# Side-chain changes in a nanobody designed against a YhcH/YjgK/YiaL family protein

The target was a YhcH/YjgK/YiaL family protein from Lactobacillaceae.

Target sequence: MEYRTEDINNFQFEIHEKRLDLHYIVSGEEQIDVSPDTAFVPVTEYNSDRDIQYVKEPSHYNKVILHAGDFVLIGMHEPHRTNGMVDGKSADVRKIVLKLGKE

Starting nanobody, numbered sequentially along the chain: QVQLQESGGGTVQPGGSLKLSCSAAPEVYSSLALMGWFRQAPGQEREFVAGIDLNVDITYYADSVKGRFTISRDNAMNAVYLQMNSVKAEDTAVYYCAAALPPPKLFSESTVNYWGQGTQVTVSS

Predicted complex (target, then binder):
């Protein structure tokens, strides 16, 4: 998948209940915010068909900066948001996202 | 590469109805958080019209179209539709399908990842 990175504050925090996310950067760079705190506060009801729920911004999260060849594994129930620009610079990113686990 | 395909544009009389559609490949549609429509009239900036969050089934409308336009989805067709009713001369514009991959807080030009090529809607008596 390819897209242009933007201010990460423009994007929702989400969780998955059935699958882990593997994000691998092929080219460019991206900030991904990930919280290990699985005691999230739901904003929407869980959608089982899409395996997704929006959640309130966690009080604590890690900013993960990924460059080409880097990856992050995001666990089930871990709040995260993507599409973050690095160093305030909007740029194209190409990445592979794999959904791992039960259907 | 073509990510979104629009159809349904044309000429319609004031007070009439028109339905726009936008489809994506199944693998693209399954990854999209939002789909919707922007429009641009000559000499104006492109403006938001309507959107649907595919993850939570929440719809959004610009104030200028509320009560007249309805956005809907068809998961079997990997598509969204814009039903335009009670159209006015000011609805004349090029309508662009738009899609966002990661779920934005606001559906705006800066959070759109894919644009359609646009379809002309002309409201003329």
């Amino acid at each position: 998948m390819e897209y242009r990175t933007e201010d990460i504050n423009n994007f929702q925090f989400e969780i998955h209940e059935k699958r882990l996310d593997l994000h691998y950067i092929v080219s460019g760079e991206e900030q991904i915010d990930v919280s290990p705190d699985t005691a999230f506060v739901p904003v929407t009801e869980y959608n089982s068909d899409r395996d997704i729920q929006y959640v309130k911004e966690p009080s604590h999260y890690n900013k993960v900066i990924l460059h080409a060849g880097d990856f992050v594994l995001i666990g089930m129930h871990e709040p995260h948001r993507t599409n973050g620009m690095v160093d305030g610079k909007s740029a194209d990113v190409r990445k592979i996202v794999l959904k791992l686990g039960k259907e | 590469q073509v990510q979104l395909q629009e159809s349904g544009g044309g000429t319609v009389q004031p007070g009439g109805s028109l339905k726009l559609s936008c489809s994506a490949a199944p693998e693209v549609y399954s990854s999209l958080a939002l789909m919707g429509w922007f429009r641009q009239a000559p000499g104006q900036e492109r403006e938001f019209v309507a959107g649907i969050d595919l993850n939570v089934d929440i719809t959004y409308y610009a104030d200028s179209v509320k009560g007249r336009f309805t956005i809907s989805r068809d998961n079997a067709m990997n598509a969204v539709y814009l039903q335009m009713n009670s159209v006015k001369a000011e609805d004349t514009a090029v309508y662009y399908c738009a899609a966002a991959l990661p779920p934005p807080k606001l559906f705006s030009e800066s959070t759109v990842n894919y644009w359609g090529q646009g379809t002309q809607v002309t409201v003329s008596s």

All structures and binding effects were computed predictions, and none was measured experimentally.

## 1. Ser110→Arg + Thr111→Val

The predicted effect of Ser110→Arg + Thr111→Val, relative to the starting design, was favorable for binding. In the binder's CDR3, Arg110 only grazed target Glu6 and Asn10, as serine had. Val111 kept threonine's contact with target Phe11 but replaced a hydroxyl with a methyl group, plausibly a better partner for an aromatic ring. The individual contributions were not separated, and both changes were carried forward as the reference.

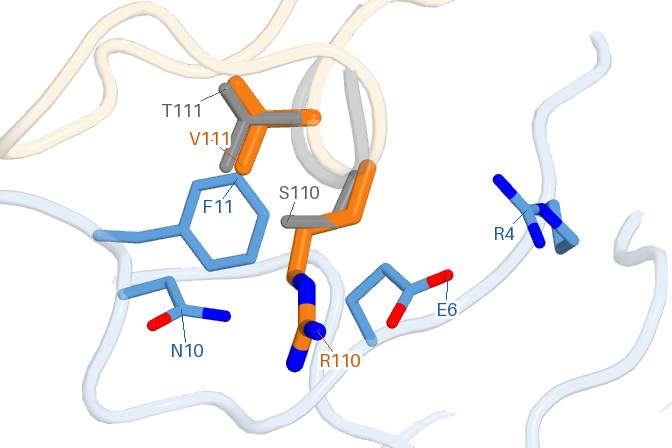
Ser110→Arg + Thr111→Val near target Glu6, Asn10 and Phe11, with old side chains gray, new ones orange and target residues blue. These views use one predicted model apiece and draw its polar contacts as dashes; the text counts only contacts that most of the models share.

## 2. Pro102→Phe

According to the structural model, Pro102→Phe increased binding. Both residues at this CDR3 position lay against target Tyr3, Phe11 and Asn83, but the larger aromatic ring probably filled the site more fully. Nearby, binder Pro104 gained a backbone hydrogen bond to target Gln12 and lost contact with Phe11, while binder Pro103 lost its packing against Gln12. This candidate became the reference.

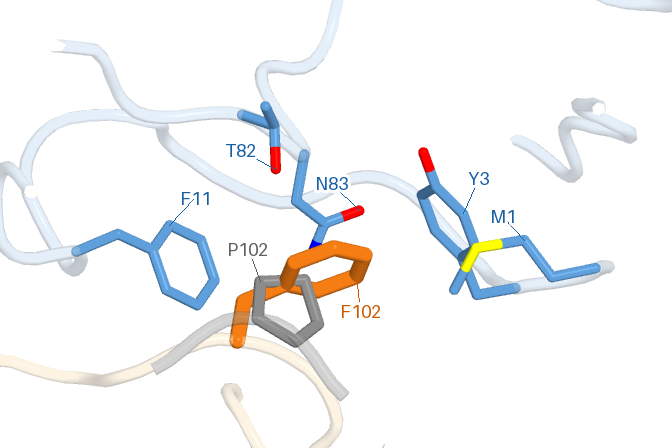
Pro102→Phe beside target Tyr3, Phe11 and Asn83.

## 3. Leu101→Pro

For Leu101→Pro, the prediction was that binding deteriorated. The CDR3 leucine had spanned target Met1 and Tyr3, whereas the shorter proline reached only Met1. Losing nonpolar contact with the tyrosine apparently outweighed gains elsewhere, including a hydrogen bond from binder Tyr114 to the backbone of target Glu2. Leu101 was retained.

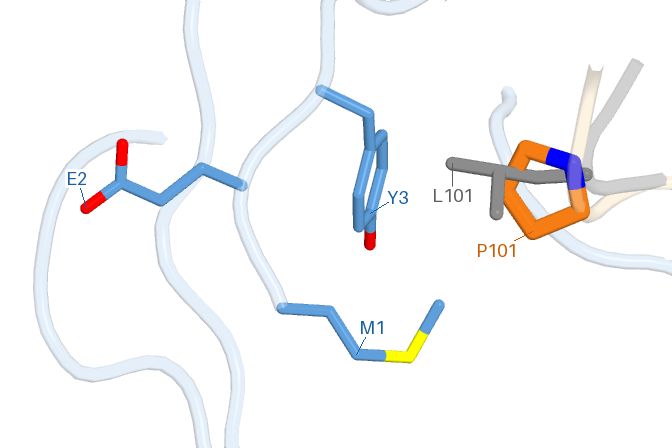
Leu101→Pro beside target Met1, Glu2 and Tyr3.

## 4. Arg110→Ser + Val111→Phe

Carrying Arg110→Ser + Val111→Phe, the binder was predicted to bind worse than the reference. Ser110 remained peripheral, while the new ring at 111 extended beyond target Phe11 to Glu6 and Asn10. Binder Pro104 regained contact with Phe11, but binder Lys105 no longer rested against target Asn9. The bulky ring may have disturbed the loop, although the serine could also have contributed. Neither change was kept.

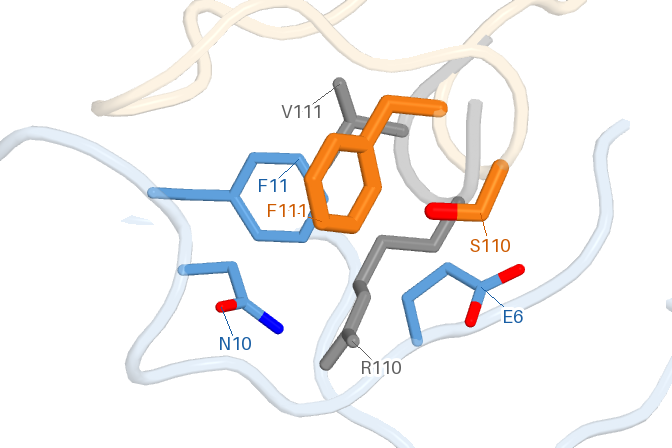
Arg110→Ser + Val111→Phe near target Glu6, Asn10 and Phe11.

## 5. Ala33→Ser

The Ala33→Ser candidate was expected to bind about as well as the reference. This CDR1 position made only marginal contact with target Tyr54, and the added hydroxyl found no hydrogen-bond partner on the target. The reference kept alanine.

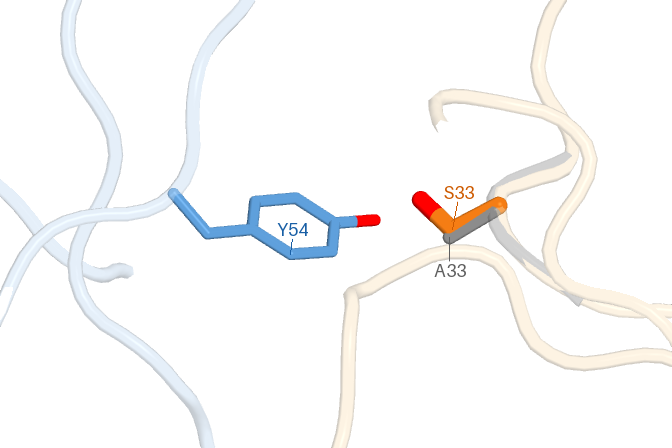
Ala33→Ser near target Tyr54.

## 6. Val111→His

In the modelled complex, the Val111→His candidate bound less favorably than the reference. Histidine formed a hydrogen bond with target Glu6 and lay against Asn10, but gave up valine's contact with Phe11. As with phenylalanine here, binder Pro104 gained contact with Phe11 while binder Lys105 lost its packing against target Asn9. The recurring pattern suggested that a compact side chain suited the loop better than a ring, so valine stayed.

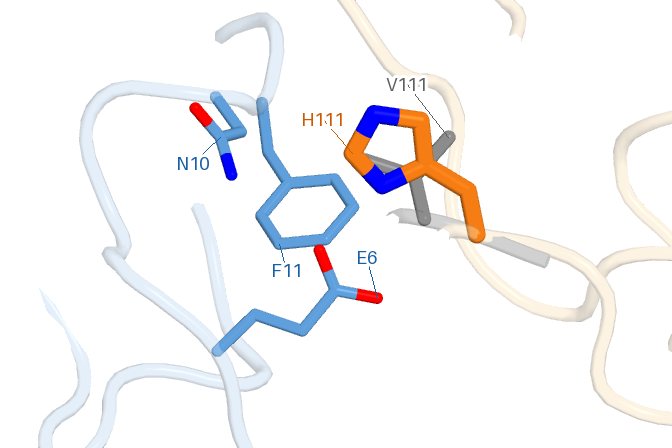
Val111→His beside target Glu6, Asn10 and Phe11.

## 7. Asn113→Gln

The computed effect of Asn113→Gln was neutral for binding. The CDR3 asparagine had only brushed target Tyr3 and Arg4, whereas the longer glutamine formed a hydrogen bond to the Arg4 backbone. Such a bond may gain little because it replaces bonds to water. The change was not adopted.

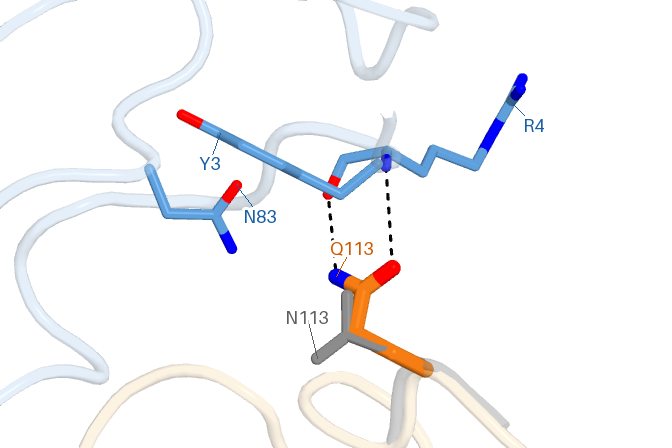
Asn113→Gln near target Tyr3 and Arg4.

## 8. Leu32→Trp + Pro103→Val

According to the model, Leu32→Trp + Pro103→Val greatly decreased binding. In CDR1, Trp32 preserved the backbone hydrogen bond to target Arg50. In CDR3, Val103 lost proline's main-chain hydrogen bond with target Gln12 and its close contact with Tyr54.

Binder Asn55 also lost its packing against Tyr54, and binder Pro104 its bond to Gln12, while the following loop residues formed new backbone bonds to target Asn10. This suggested a shift in CDR3, though tryptophan's role could not be excluded. Both changes were discarded.

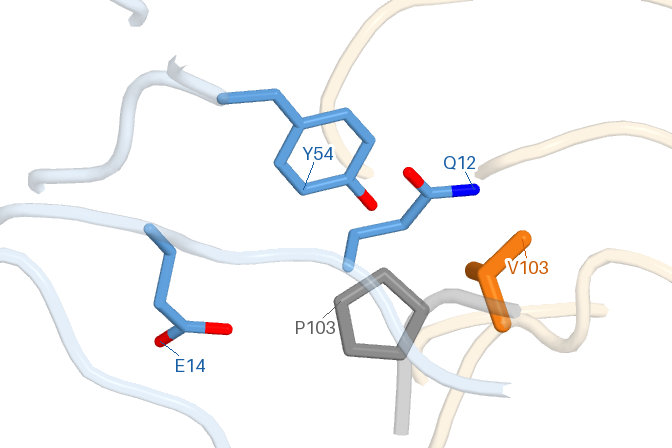
Pro103→Val near target Gln12, Glu14 and Tyr54.

## 9. Pro103→Thr + Arg110→Gly

With Pro103→Thr + Arg110→Gly, predicted binding deteriorated sharply. Gly110 made only glancing contact with target Glu6. Thr103 kept the main-chain bond with target Gln12, lay against Gln12 and Tyr54, and added a hydrogen bond to Tyr54. However, binder Pro104 again lost its bond to Gln12. Removing a rigid proline and introducing a flexible glycine could each have loosened the loop. The reference was unchanged.

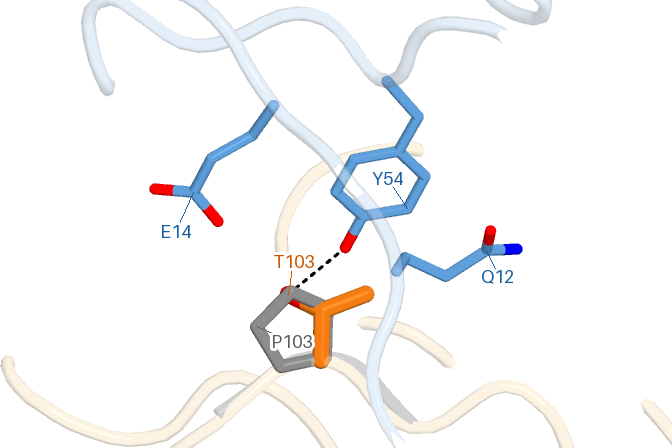
Pro103→Thr beside target Gln12, Glu14 and Tyr54.

## 10. Leu106→Ile

Carrying Leu106→Ile, the binder was predicted to bind like the reference. Both isomers at this CDR3 position merely skimmed target Asn10, so moving the side-chain branch altered little at the interface. Leucine was retained.

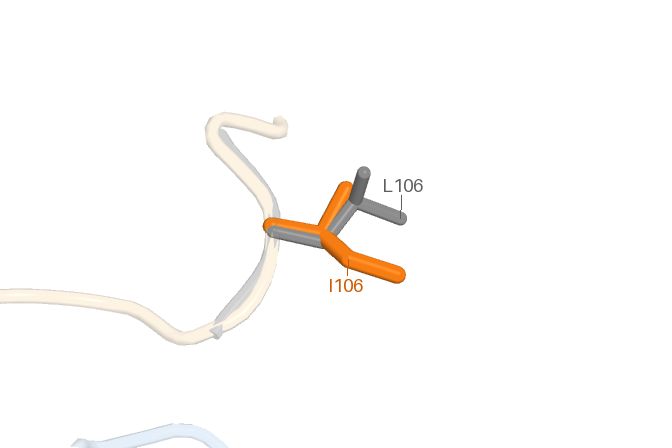
Leu106→Ile, with no target residue close enough to be drawn.

## 11. Pro103→Ile

The Pro103→Ile candidate was expected to bind the target worse. Isoleucine preserved the main-chain bond with target Gln12 and the contact with Tyr54, and added packing against Gln12, so the contacts did not explain the decline. Proline's ring restricts the backbone and may have held CDR3 in a suitable shape, an inference that also fitted the valine and threonine candidates. Pro103 stayed.

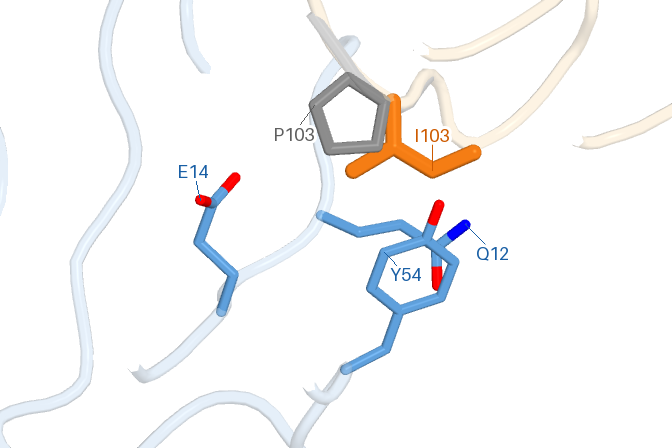
Pro103→Ile beside target Gln12, Glu14 and Tyr54.

## 12. Phe102→Gln

In the computed complex, the Phe102→Gln candidate bound less favorably than the reference. Glutamine still touched target Phe11 and Asn83 and added a hydrogen bond to Thr82, but lost contact with Tyr3. A flexible amide was probably a poor substitute for a broad nonpolar ring among these aromatic residues. The change was rejected.

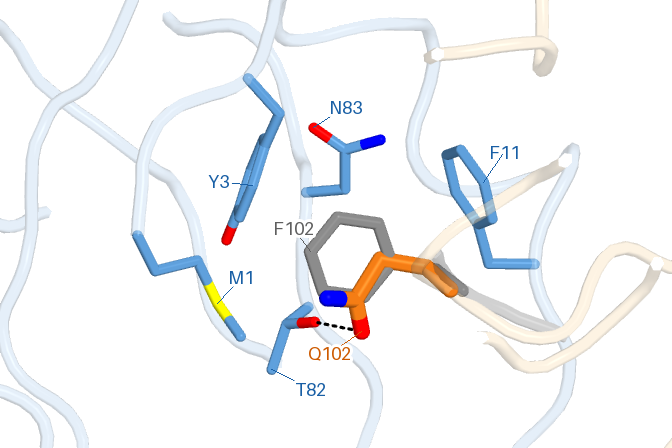
Phe102→Gln near target Tyr3, Phe11, Thr82 and Asn83.

## 13. Ser30→Ala

The predicted effect of Ser30→Ala was neutral for binding. Both residues at this CDR1 position lay at the fringe of target Arg50, and removing the hydroxyl broke no hydrogen bond to the target. The reference kept serine.

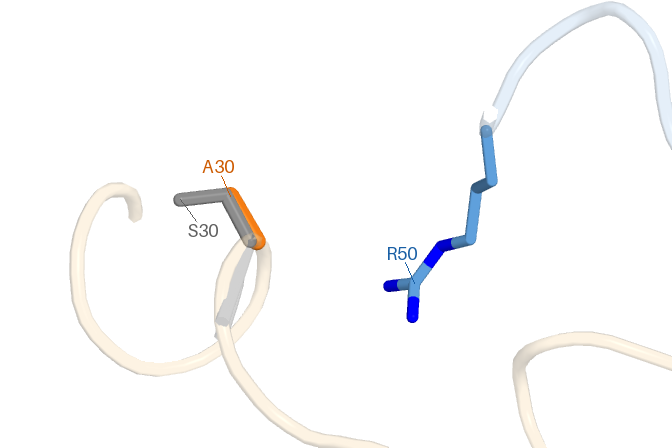
Ser30→Ala near target Arg50.

## 14. Leu54→Val + Phe102→Lys

According to the structural model, Leu54→Val + Phe102→Lys decreased binding. In CDR2, Val54 was as loosely associated with target Asn47 and Arg50 as leucine had been. Lys102 still reached target Tyr3, Phe11 and Asn83, but placed a positive charge near target Lys95.

Repulsion and the missing aromatic ring were the likelier causes, although the changes were not separated. The decline occurred even though binder framework residue Arg73 no longer sat near the like-charged target Arg50. Neither change was kept.

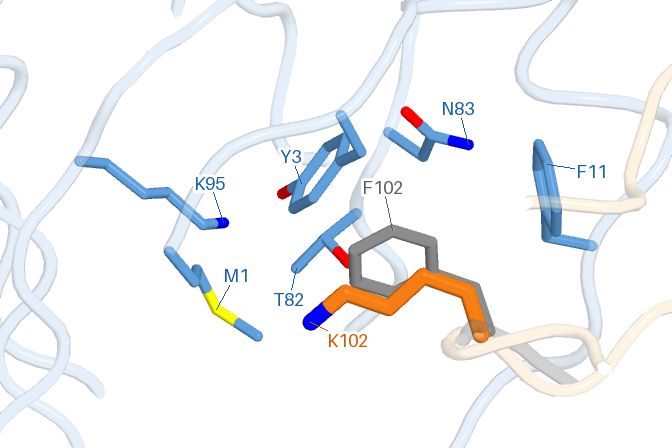
Phe102→Lys near target Tyr3, Phe11, Asn83 and Lys95.

## 15. Ser30→Gln

For Ser30→Gln, predicted binding held steady. Despite its greater length, glutamine came only into slight contact with target Arg50. Together with the alanine candidate, this suggested that the side chain at this CDR1 position mattered little. Serine remained.

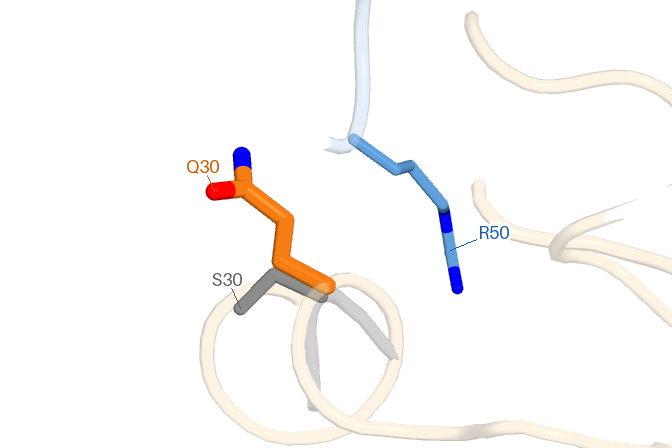
Ser30→Gln near target Arg50.

## 16. Leu32→Gly + Asn113→Glu

Carrying Leu32→Gly + Asn113→Glu, the binder was expected to bind much like the reference. Gly32 kept the hydrogen bond to target Arg50, which used the binder's backbone and needed no side chain. Binder Leu54 and Asn55 also gained contacts with Arg50. Glu113 settled against target Tyr3 and, like glutamine, bonded to the Arg4 backbone. Either both changes mattered little or their effects cancelled, and neither was adopted.

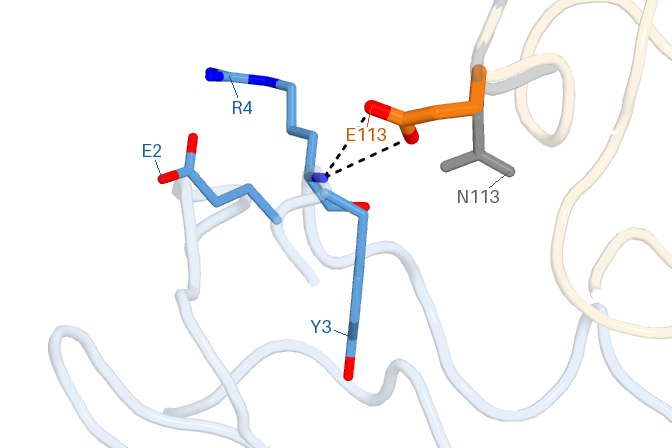
Asn113→Glu beside target Glu2, Tyr3 and Arg4.

## 17. Arg110→Gly

The Arg110→Gly candidate was predicted to bind about as well as the reference. Arginine had only grazed target Glu6 and Asn10, and glycine remained marginally in touch with Glu6. Because this side chain appeared dispensable, the changes at binder positions 111 and 103 became the likelier explanations for candidates 1, 4 and 9. The reference kept arginine.

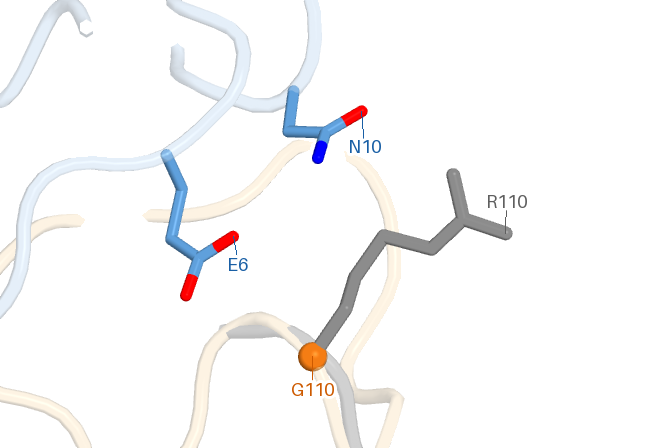
Arg110→Gly near target Glu6 and Asn10.

## The final design

The best design was candidate 2, carrying Pro102→Phe + Ser110→Arg + Thr111→Val. It was predicted to bind far better than the starting design, and its interface was modelled with confidence.

Final sequence: QVQLQESGGGTVQPGGSLKLSCSAAPEVYSSLALMGWFRQAPGQEREFVAGIDLNVDITYYADSVKGRFTISRDNAMNAVYLQMNSVKAEDTAVYYCAAALFPPKLFSERVVNYWGQGTQVTVSS

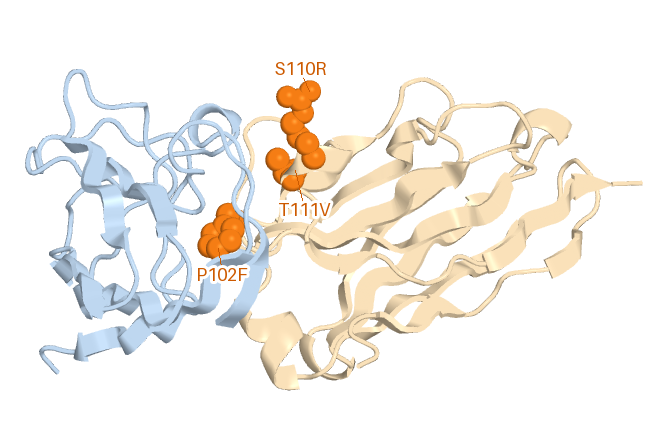
The whole final complex, with the target pale blue, the binder pale orange and side chains that differ from the start as orange spheres.

## What the predictions favored

The predictions favored nonpolar CDR3 side chains against target Met1, Tyr3 and Phe11: a leucine at binder position 101, an aromatic phenylalanine at 102 and a compact valine at 111. They also favored proline at 103, where it met target Tyr54 and, with binder Pro104, made backbone hydrogen bonds to target Gln12.

Other parts of the interface were never varied, so their preferences remained untested. Binder Lys105 engaged target Asn9, Asn10 and Phe11. In CDR2, Asp53, Asn55 and Val56 surrounded target Tyr54, with Asn55 also bonding to target Asn47 and Arg50. The backbone of binder Tyr29 bonded to Arg50, as did that of position 32 with every side chain tried. Binder positions 30, 33, 106, 110 and 113 appeared tolerant but offered no clear gain.

The predictions argued against proline at binder position 101, polar or positively charged residues at 102, bulky rings at 111 and replacement of Pro103, although only β-branched substitutes were tried there. Added hydrogen bonds did not by themselves improve predicted binding, and they did not compensate for lost nonpolar contact or the apparent loss of loop shape.